# Fitting a nanobody to an Achromobacter HicB-like antitoxin

How can one binder suit a surface that is both greasy and acidic? This site on the HicB-like antitoxin domain-containing protein from Achromobacter sets hydrophobic side chains among carboxylates, across helices, strands and loops. Covering the hydrophobic groups releases water, but covering a charge is costly unless it gains a partner.

The target sequence: MQTAKWDFQIAQPERDGDEWRIGYTLISPIAGVPSESIAIDERFHSAHGAIAEATRLAQIHIADLNGEAPTFERPSDSEVPFDKDQRF

The starting nanobody: EVQLVESGGGLVQPGGSLRLSCAASDYSFSSYVHGWYRQAPGKGREFVAAILSNGRTIYADSVKGRFTISRDNSKNTVYLQMNSLRAEDTAVYYCAATNFSRGAKRYWGQGTQVTVSS

In silico complex, binder last:
């Protein structure tokens, strides 16, 4: 885990009538394992809003997958009952 | 089916505090990422806070130091403690839940109104 982390790439927003739809791709940290496309099951009022929210959601998603490296400003999370077995 | 119900909204004076609750239905609560969003009239929905499946927390810069997200897995409930409230915090607050195992489907509650007004 220390040497590899999940990353993401935001897809181009696409018009869906008067709204916008968007997704993102998870980039695997394991060589040879393909990326995974993630559809966001929501619509947005602008392309800019779609990109902003997709970015936020992707950031949360990879933070959850990576077990979030120690945060730079977090005072302490030593009491977090992190179970490092198979759950994600 | 994931179902979320917010409560605890209301009218409060600037500088005051409120605690929002989000009661979750029968699902594997602890494996979901939970969050709070808010939407003021005429504005887009804004991220407020999230609590990851491992218990770590993420906050928007505008609320950091004033708001605290937490959860109680035994009660299937997520909380948002809001302190030092300001007029700009006035919004409908929505609870969200996402299981990221293979997708990004979010489930939303109906929202609870928070009004900060003297």
């Amino acid at each position: 885990m220390q040497t590899a982390k999940w990353d993401f790439q935001i897809a181009q927003p696409e018009r869906d009538g008067d709204e916008w739809r968007i997704g993102y791709t998870l980039i695997s940290p394991i060589a040879g394992v393909p990326s995974e496309s993630i559809a966001i099951d929501e619509r947005f009022h602008s392309a800019h809003g779609a990109i902003a929210e997709a970015t936020r959601l992707a950031q949360i998603h990879i933070a959850d997958l990576n077990g979030e490296a120690p945060t730079f400003e977090r005072p302490s999370d030593s009491e977090v009952p992190f179970d490092k077995d198979q759950r994600f | 089916e994931v179902q979320l119900v917010e409560s605890g909204g209301g009218l409060v004076q600037p500088g005051g505090s409120l605690r929002l609750s989000c009661a979750a239905s029968d699902y594997s609560f602890s494996s979901y990422v939970h969050g709070w969003y808010r939407q003021a009239p005429g504005k887009g929905r804004e991220f407020v806070a999230a609590i990851l499946s491992n218990g770590r927390t993420i906050y928007a810069d505008s609320v950091k130091g004033r708001f605290t997200i937490s959860r109680d897995n035994s009660k299937n409930t997520v909380y948002l403690q809001m302190n030092s409230l300001r007029a700009e915090d006035t919004a409908v607050y929505y609870c969200a839940a996402t299981n990221f195992s293979r997708g990004a489907k979010r489930y939303w509650g109906q929202g609870t109104q928070v009004t900060v007004s003297s």

All structures and binding outcomes here are computed rather than measured. Numbering runs sequentially along each chain, without an antibody scheme. Each variant is built on and compared with the baseline, the best design so far.

## 1. V33N and I58L

The binder's V33, in CDR1, rests against target D64, while I58, in CDR2, grazes target I60 and A63. With V33N and I58L, would the binder lose grip?

Yes, its predicted grip loosens. No reliable pose emerges. The added polarity or the altered branching could disturb the fit, and the pair cannot be separated.

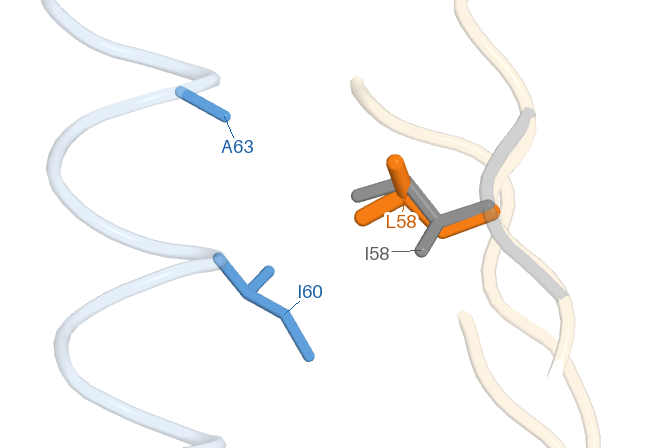
I58L on the baseline pose near target I60 and A63, with the old side chain gray, the new one orange and target residues blue. The close-ups each come from a single predicted structure, whose polar contacts are dashed; only those that persist from model to model count as bonds in the text.

## 2. F100Y

In CDR3, F100 lies against the target's helical L57, I60 and H61. Is F100Y better, worse or the same for binding?

Worse, by prediction, and its placement becomes uncertain. Tyrosine adds only a hydroxyl, which suggests that this largely nonpolar patch has no room or partner for one.

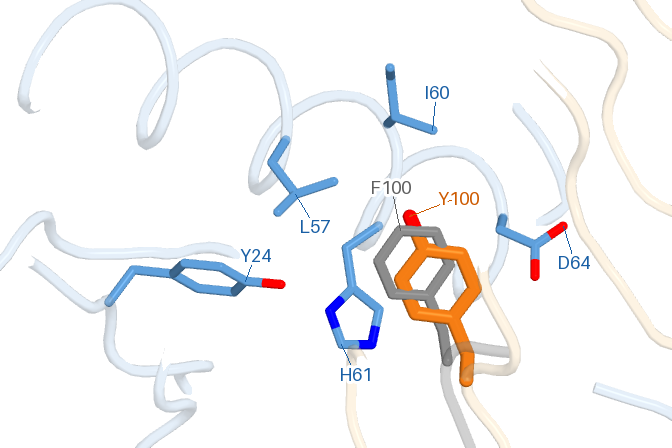
F100Y on the baseline pose near target L57, I60 and H61.

## 3. G103S and R106Y

Also in CDR3, G103 brushes target I38, and R106 forms salt bridges with target E42 and E53 while touching L57. Do G103S and R106Y make the binder less effective?

Yes, it is predicted to be less effective, with no dependable pose. Tyrosine cannot balance two carboxylates, a plausible cause, though the serine may contribute.

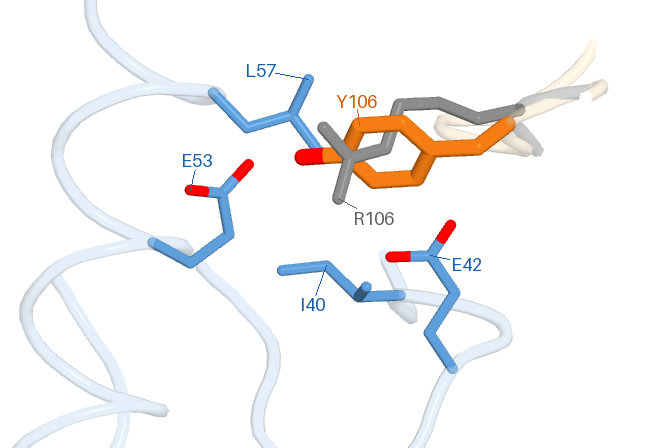
R106Y on the baseline pose near target E42, E53 and L57.

## 4. N54S

N54, in CDR2, only skims target D64 and G67. Following N54S, how does the binder compare with the baseline?

It is predicted to bind worse, and the model cannot place it with confidence. Such faint contacts do not explain the loss.

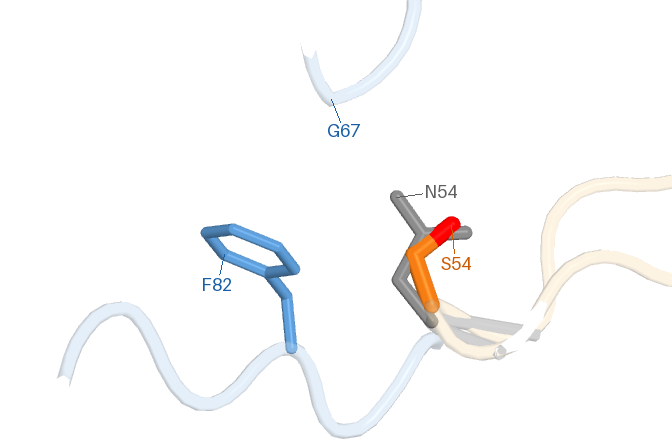
N54S on the baseline pose near target G67 and F82.

## 5. F100S

The binder's F100 still covers target L57, I60 and H61. Where does F100S stand relative to the baseline?

Behind it in predicted binding, without a trustworthy pose. Serine probably leaves the patch uncovered. Together with the tyrosine result, this points to a need for a large, wholly nonpolar side chain.

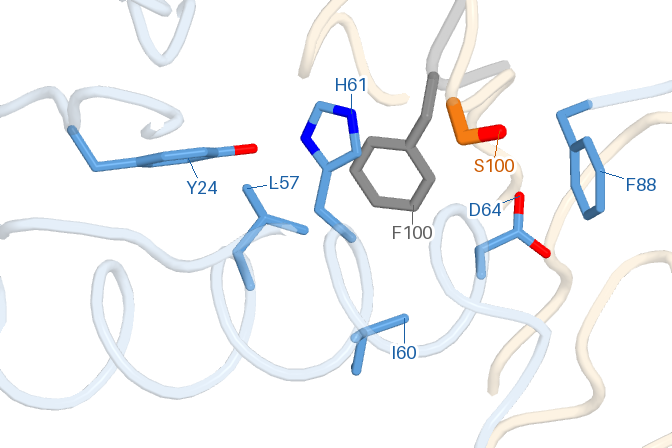
F100S on the baseline pose near target L57, I60 and H61.

## 6. N54R and T57N

The binder's N54 lightly meets target D64 and G67, and its T57, also in CDR2, has no lasting contact. True or false: N54R with T57N would boost affinity?

False; predicted affinity stays about level, so neither is kept. The pose shifts, but R54 merely grazes target D64 and N57 finds no steady partner. A positive charge near an acid does not guarantee a salt bridge.

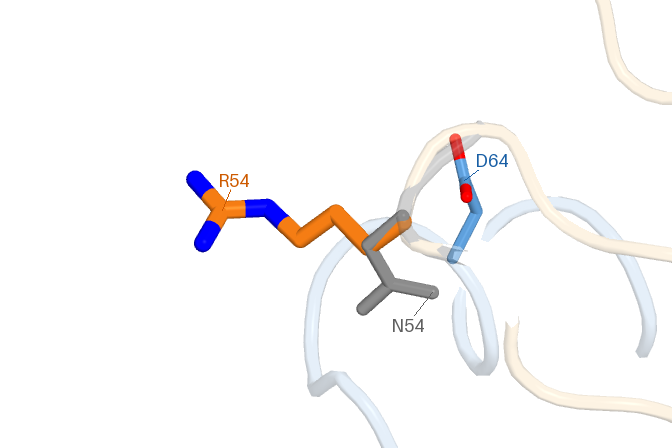
N54R near target D64, with the old binder laid onto the new pose.

## 7. A50W

A50, in CDR2, just reaches target I60. Would A50W cost the binder some grip?

Yes, the modelled grip loosens, and no convincing pose remains. The bulky indole probably needs more space than the alanine leaves.

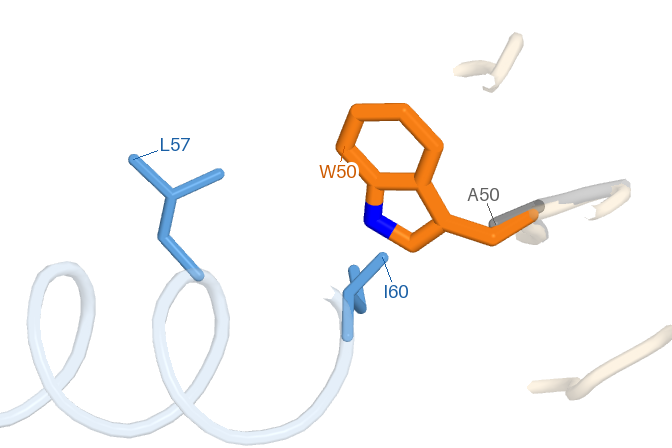
A50W on the baseline pose near target L57 and I60.

## 8. R56N

The binder's R56, in CDR2, brushes the target loop at G67, E68 and A69. Is R56N better, worse or the same?

About the same in predicted binding, so arginine stays. In a shifted pose, N56 hydrogen-bonds to the target's G67 backbone, binder R45 meets target F82, and binder K105 packs against target D41. These additions bring no net gain, and the arginine's charge seems dispensable.

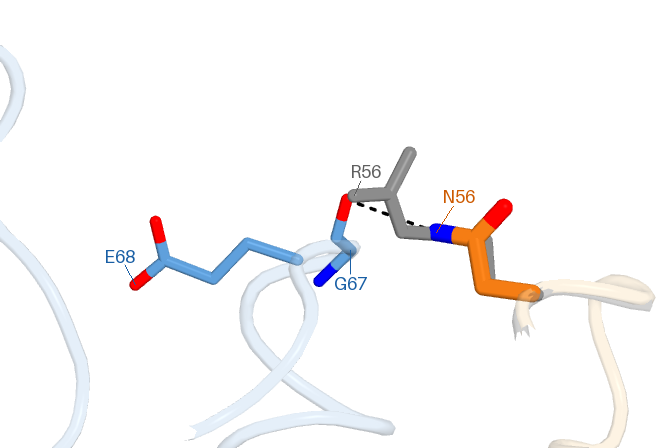
R56N near target G67 and E68, with the old binder laid onto the new pose.

## 9. G103T

The binder's G103 makes only glancing contact with I38, in a target strand. Does G103T make the binder less effective?

No, it is predicted to be more effective and becomes the baseline. The pose shifts, with T103 and K105 packing against target D41. Binder R102 and A104 gain backbone-to-backbone hydrogen bonds with target A39 and D41, respectively, while framework Y37 and W108 lose their bonds to target E53 and E42. Threonine, branched at its beta carbon, favors an extended backbone and probably helps CDR3 pair with the strand.

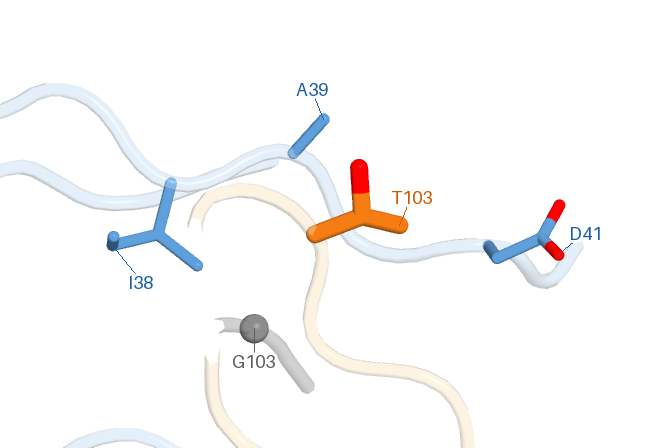
G103T near target I38, A39 and D41.

## 10. A104M and R106L

The binder's A104 bonds through its backbone to target A39 and D41, and R106 bridges target E42 and E53. Following A104M and R106L, how does binding compare with the baseline?

It is predicted to be far worse. In a shifted pose, M104 keeps the backbone bonds and adds packing on target Y24, I38 and I40. L106 touches only target L57, which binder F100 no longer packs against. Losing both salt bridges probably outweighs the added packing, although methionine may share the blame.

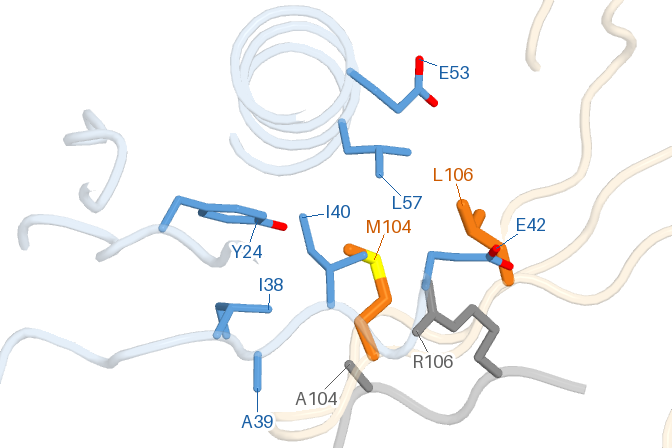
A104M and R106L near target Y24, I38, I40, E42, E53 and L57.

## 11. S53T and A104V

The binder's S53, in CDR2, hydrogen-bonds to target D64 through backbone and side chain, while A104 pairs with the backbone of target A39 and D41. Where do S53T and A104V leave the binder?

Ahead in predicted binding, and both are carried forward. All those bonds survive. T53 adds packing on target D64, where binder V33 loses it, and V104 reaches target Y24 and L57. Binder R102 also gains a salt bridge to target E36. Either mutation could help by filling space while preserving hydrogen bonds.

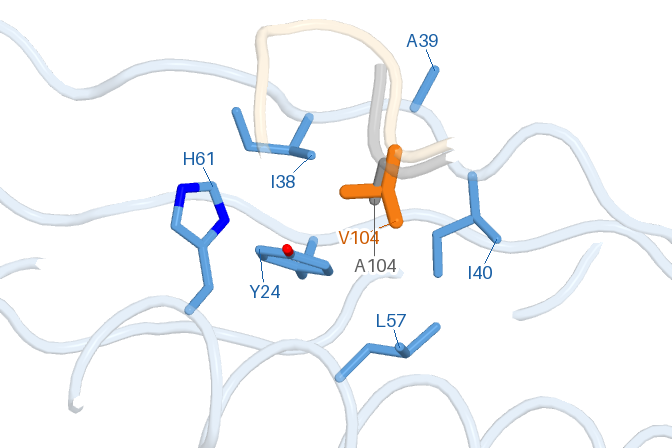
A104V near target Y24, I38, A39 and L57.

## 12. T53S and R106S

The binder's T53 bonds to and packs against target D64, while R106 engages target E42, E53 and L57. True or false: T53S with R106S would raise affinity?

False; predicted affinity falls sharply. Binder S53 retains only its side-chain bond to target D64, and S106 barely reaches target L57. Since earlier baselines tolerated serine at 53, the lost salt bridges are the likelier main cause.

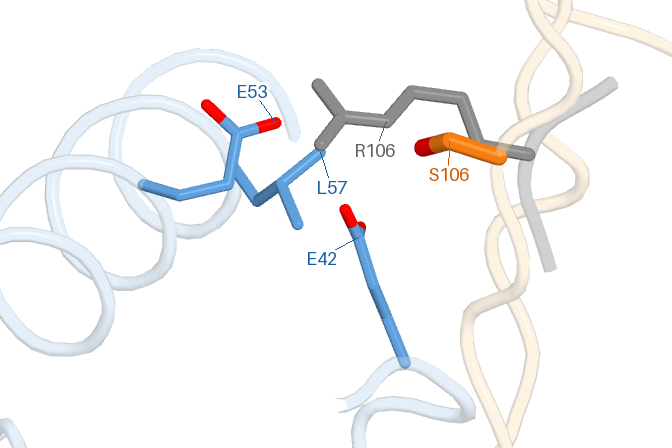
R106S near target E42, E53 and L57.

## 13. L52N and V104R

L52, in CDR2, rests on target A63 and D64. The binder's V104 touches target Y24 and L57 and bonds to the A39 and D41 backbone. Would L52N with V104R weaken the grip?

Yes, the predicted grip loosens greatly, leaving no credible pose. Both replace nonpolar packing with groups that favor water, and arginine may also crowd the strand. Either could be responsible.

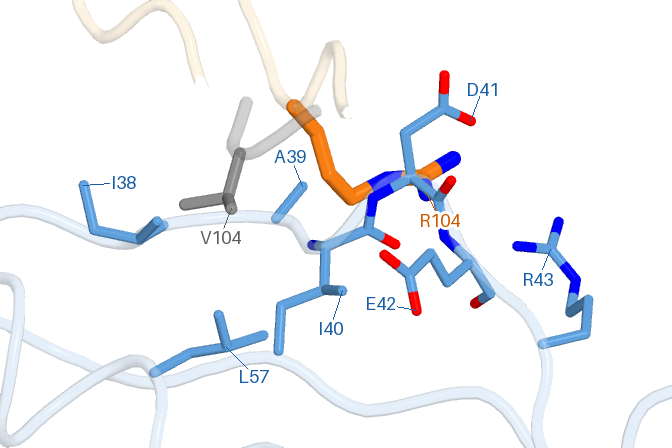
V104R on the baseline pose near target I38, A39, D41 and L57.

## 14. L52E and T103S

The binder's L52 covers target A63 and D64, while T103 now only brushes target A39 and D41. Is the L52E, T103S variant better, worse or the same?

Worse, as modelled. E52 puts a negative charge beside target D64, and S103 keeps its light contacts. The pose shifts, with binder F47 leaving target I60 and V104 trading target L57 for I38. Repulsion is a likely cause, though losing the branch at 103 may also matter.

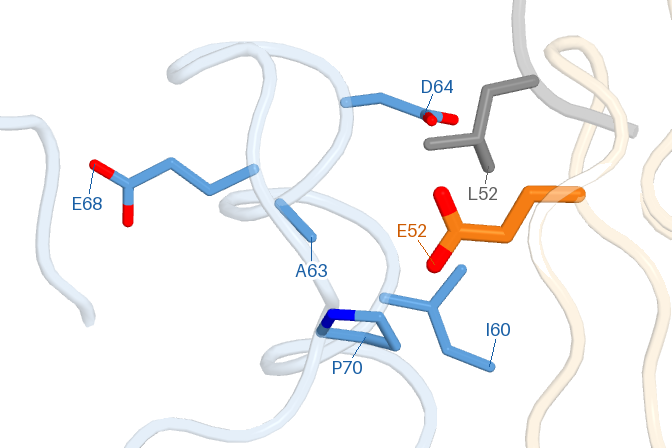
L52E near target I60, A63, D64 and E68.

## 15. Y59V and T103V

Y59, in CDR2, has no consistent target contact, and the binder's T103 skims target A39 and D41. Do Y59V and T103V make the binder less effective?

No, it is predicted to be more effective, and both join the baseline. V59 still lacks steady contacts, V103 touches as lightly as threonine, and binder F47 loses its packing on target I60. The contacts do not explain the gain, but position 103 apparently needs no hydroxyl.

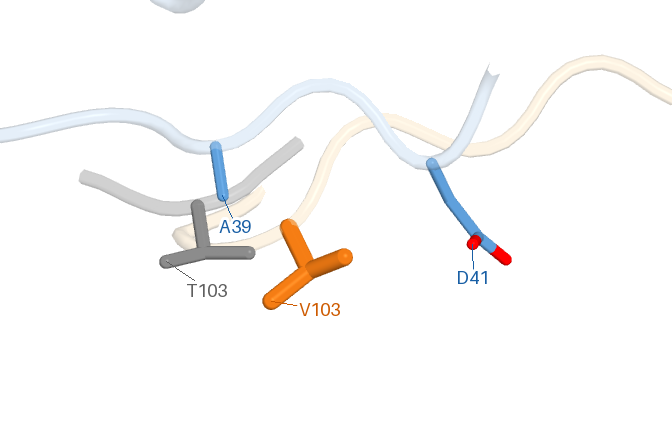
T103V near target A39 and D41.

## 16. F100T and R102M

The binder's F100 covers target L57, I60 and H61, while R102 lies against target E36 and bonds to the A39 backbone. Following F100T and R102M, how does binding compare?

It is predicted to be far worse. M102 preserves the arginine's contacts, but T100 keeps only target H61. Uncovering target L57 and I60 probably dominates, even though binder V33 now reaches I60. Removing the positive charge near target E36 may add to the cost.

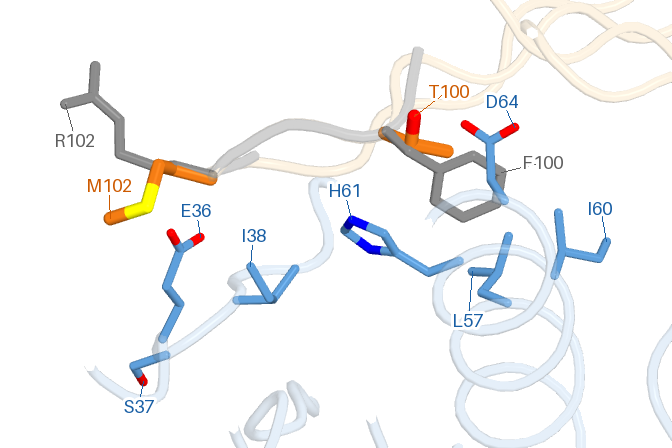
F100T and R102M near target E36, L57, I60 and H61.

## 17. V103G

The binder's V103 only grazes target A39 and D41. Where does V103G stand relative to the baseline?

Behind it in predicted binding, so valine stays. G103 brushes target I38 and A39, and the pose shifts. Despite some gains elsewhere, binder R102 loses its backbone bond to target A39 and F100 loses target L57. This single mutation suggests that a side chain with little contact can matter by shaping its loop.

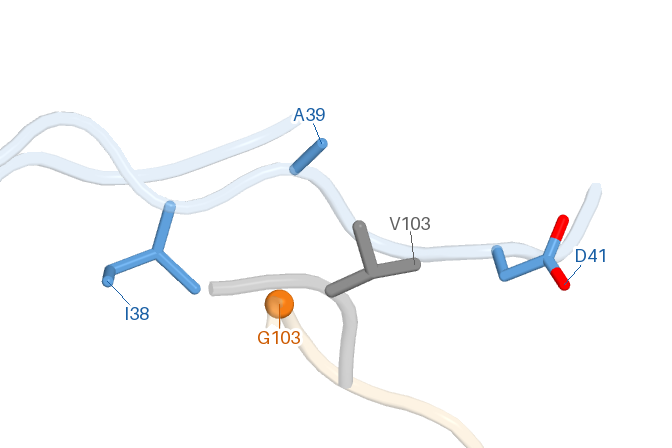
V103G near target I38, A39 and D41.

## What this target wants

The best design carries S53T, Y59V, G103V and A104V. It is predicted to bind far better than the start, with a confidently modelled interface.

Its sequence: EVQLVESGGGLVQPGGSLRLSCAASDYSFSSYVHGWYRQAPGKGREFVAAILTNGRTIVADSVKGRFTISRDNSKNTVYLQMNSLRAEDTAVYYCAATNFSRVVKRYWGQGTQVTVSS

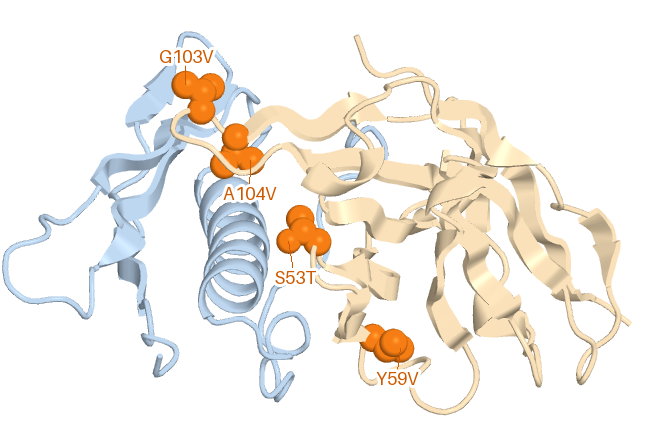
The final complex, with the target pale blue, the binder pale orange and side chains that differ from the start as orange spheres.

In CDR3, the predictions favor phenylalanine at 100 over target L57, I60 and H61, and arginine at 106 between target E42 and E53, with K105 pairing with target D41. They favor compact, beta-branched residues at 103 and 104, where the loop bonds to the backbone of target A39 and D41.

In CDR2, they favor nonpolar L52 over target A63 and a hydroxyl at 53 for target D64, although evidence for these positions, as for 104 and 106, comes from paired mutations. They argue against an acid beside target D64, tryptophan at binder position 50, serine at 54, glycine at 103, polar replacements at 100 and loss of the charge at 106.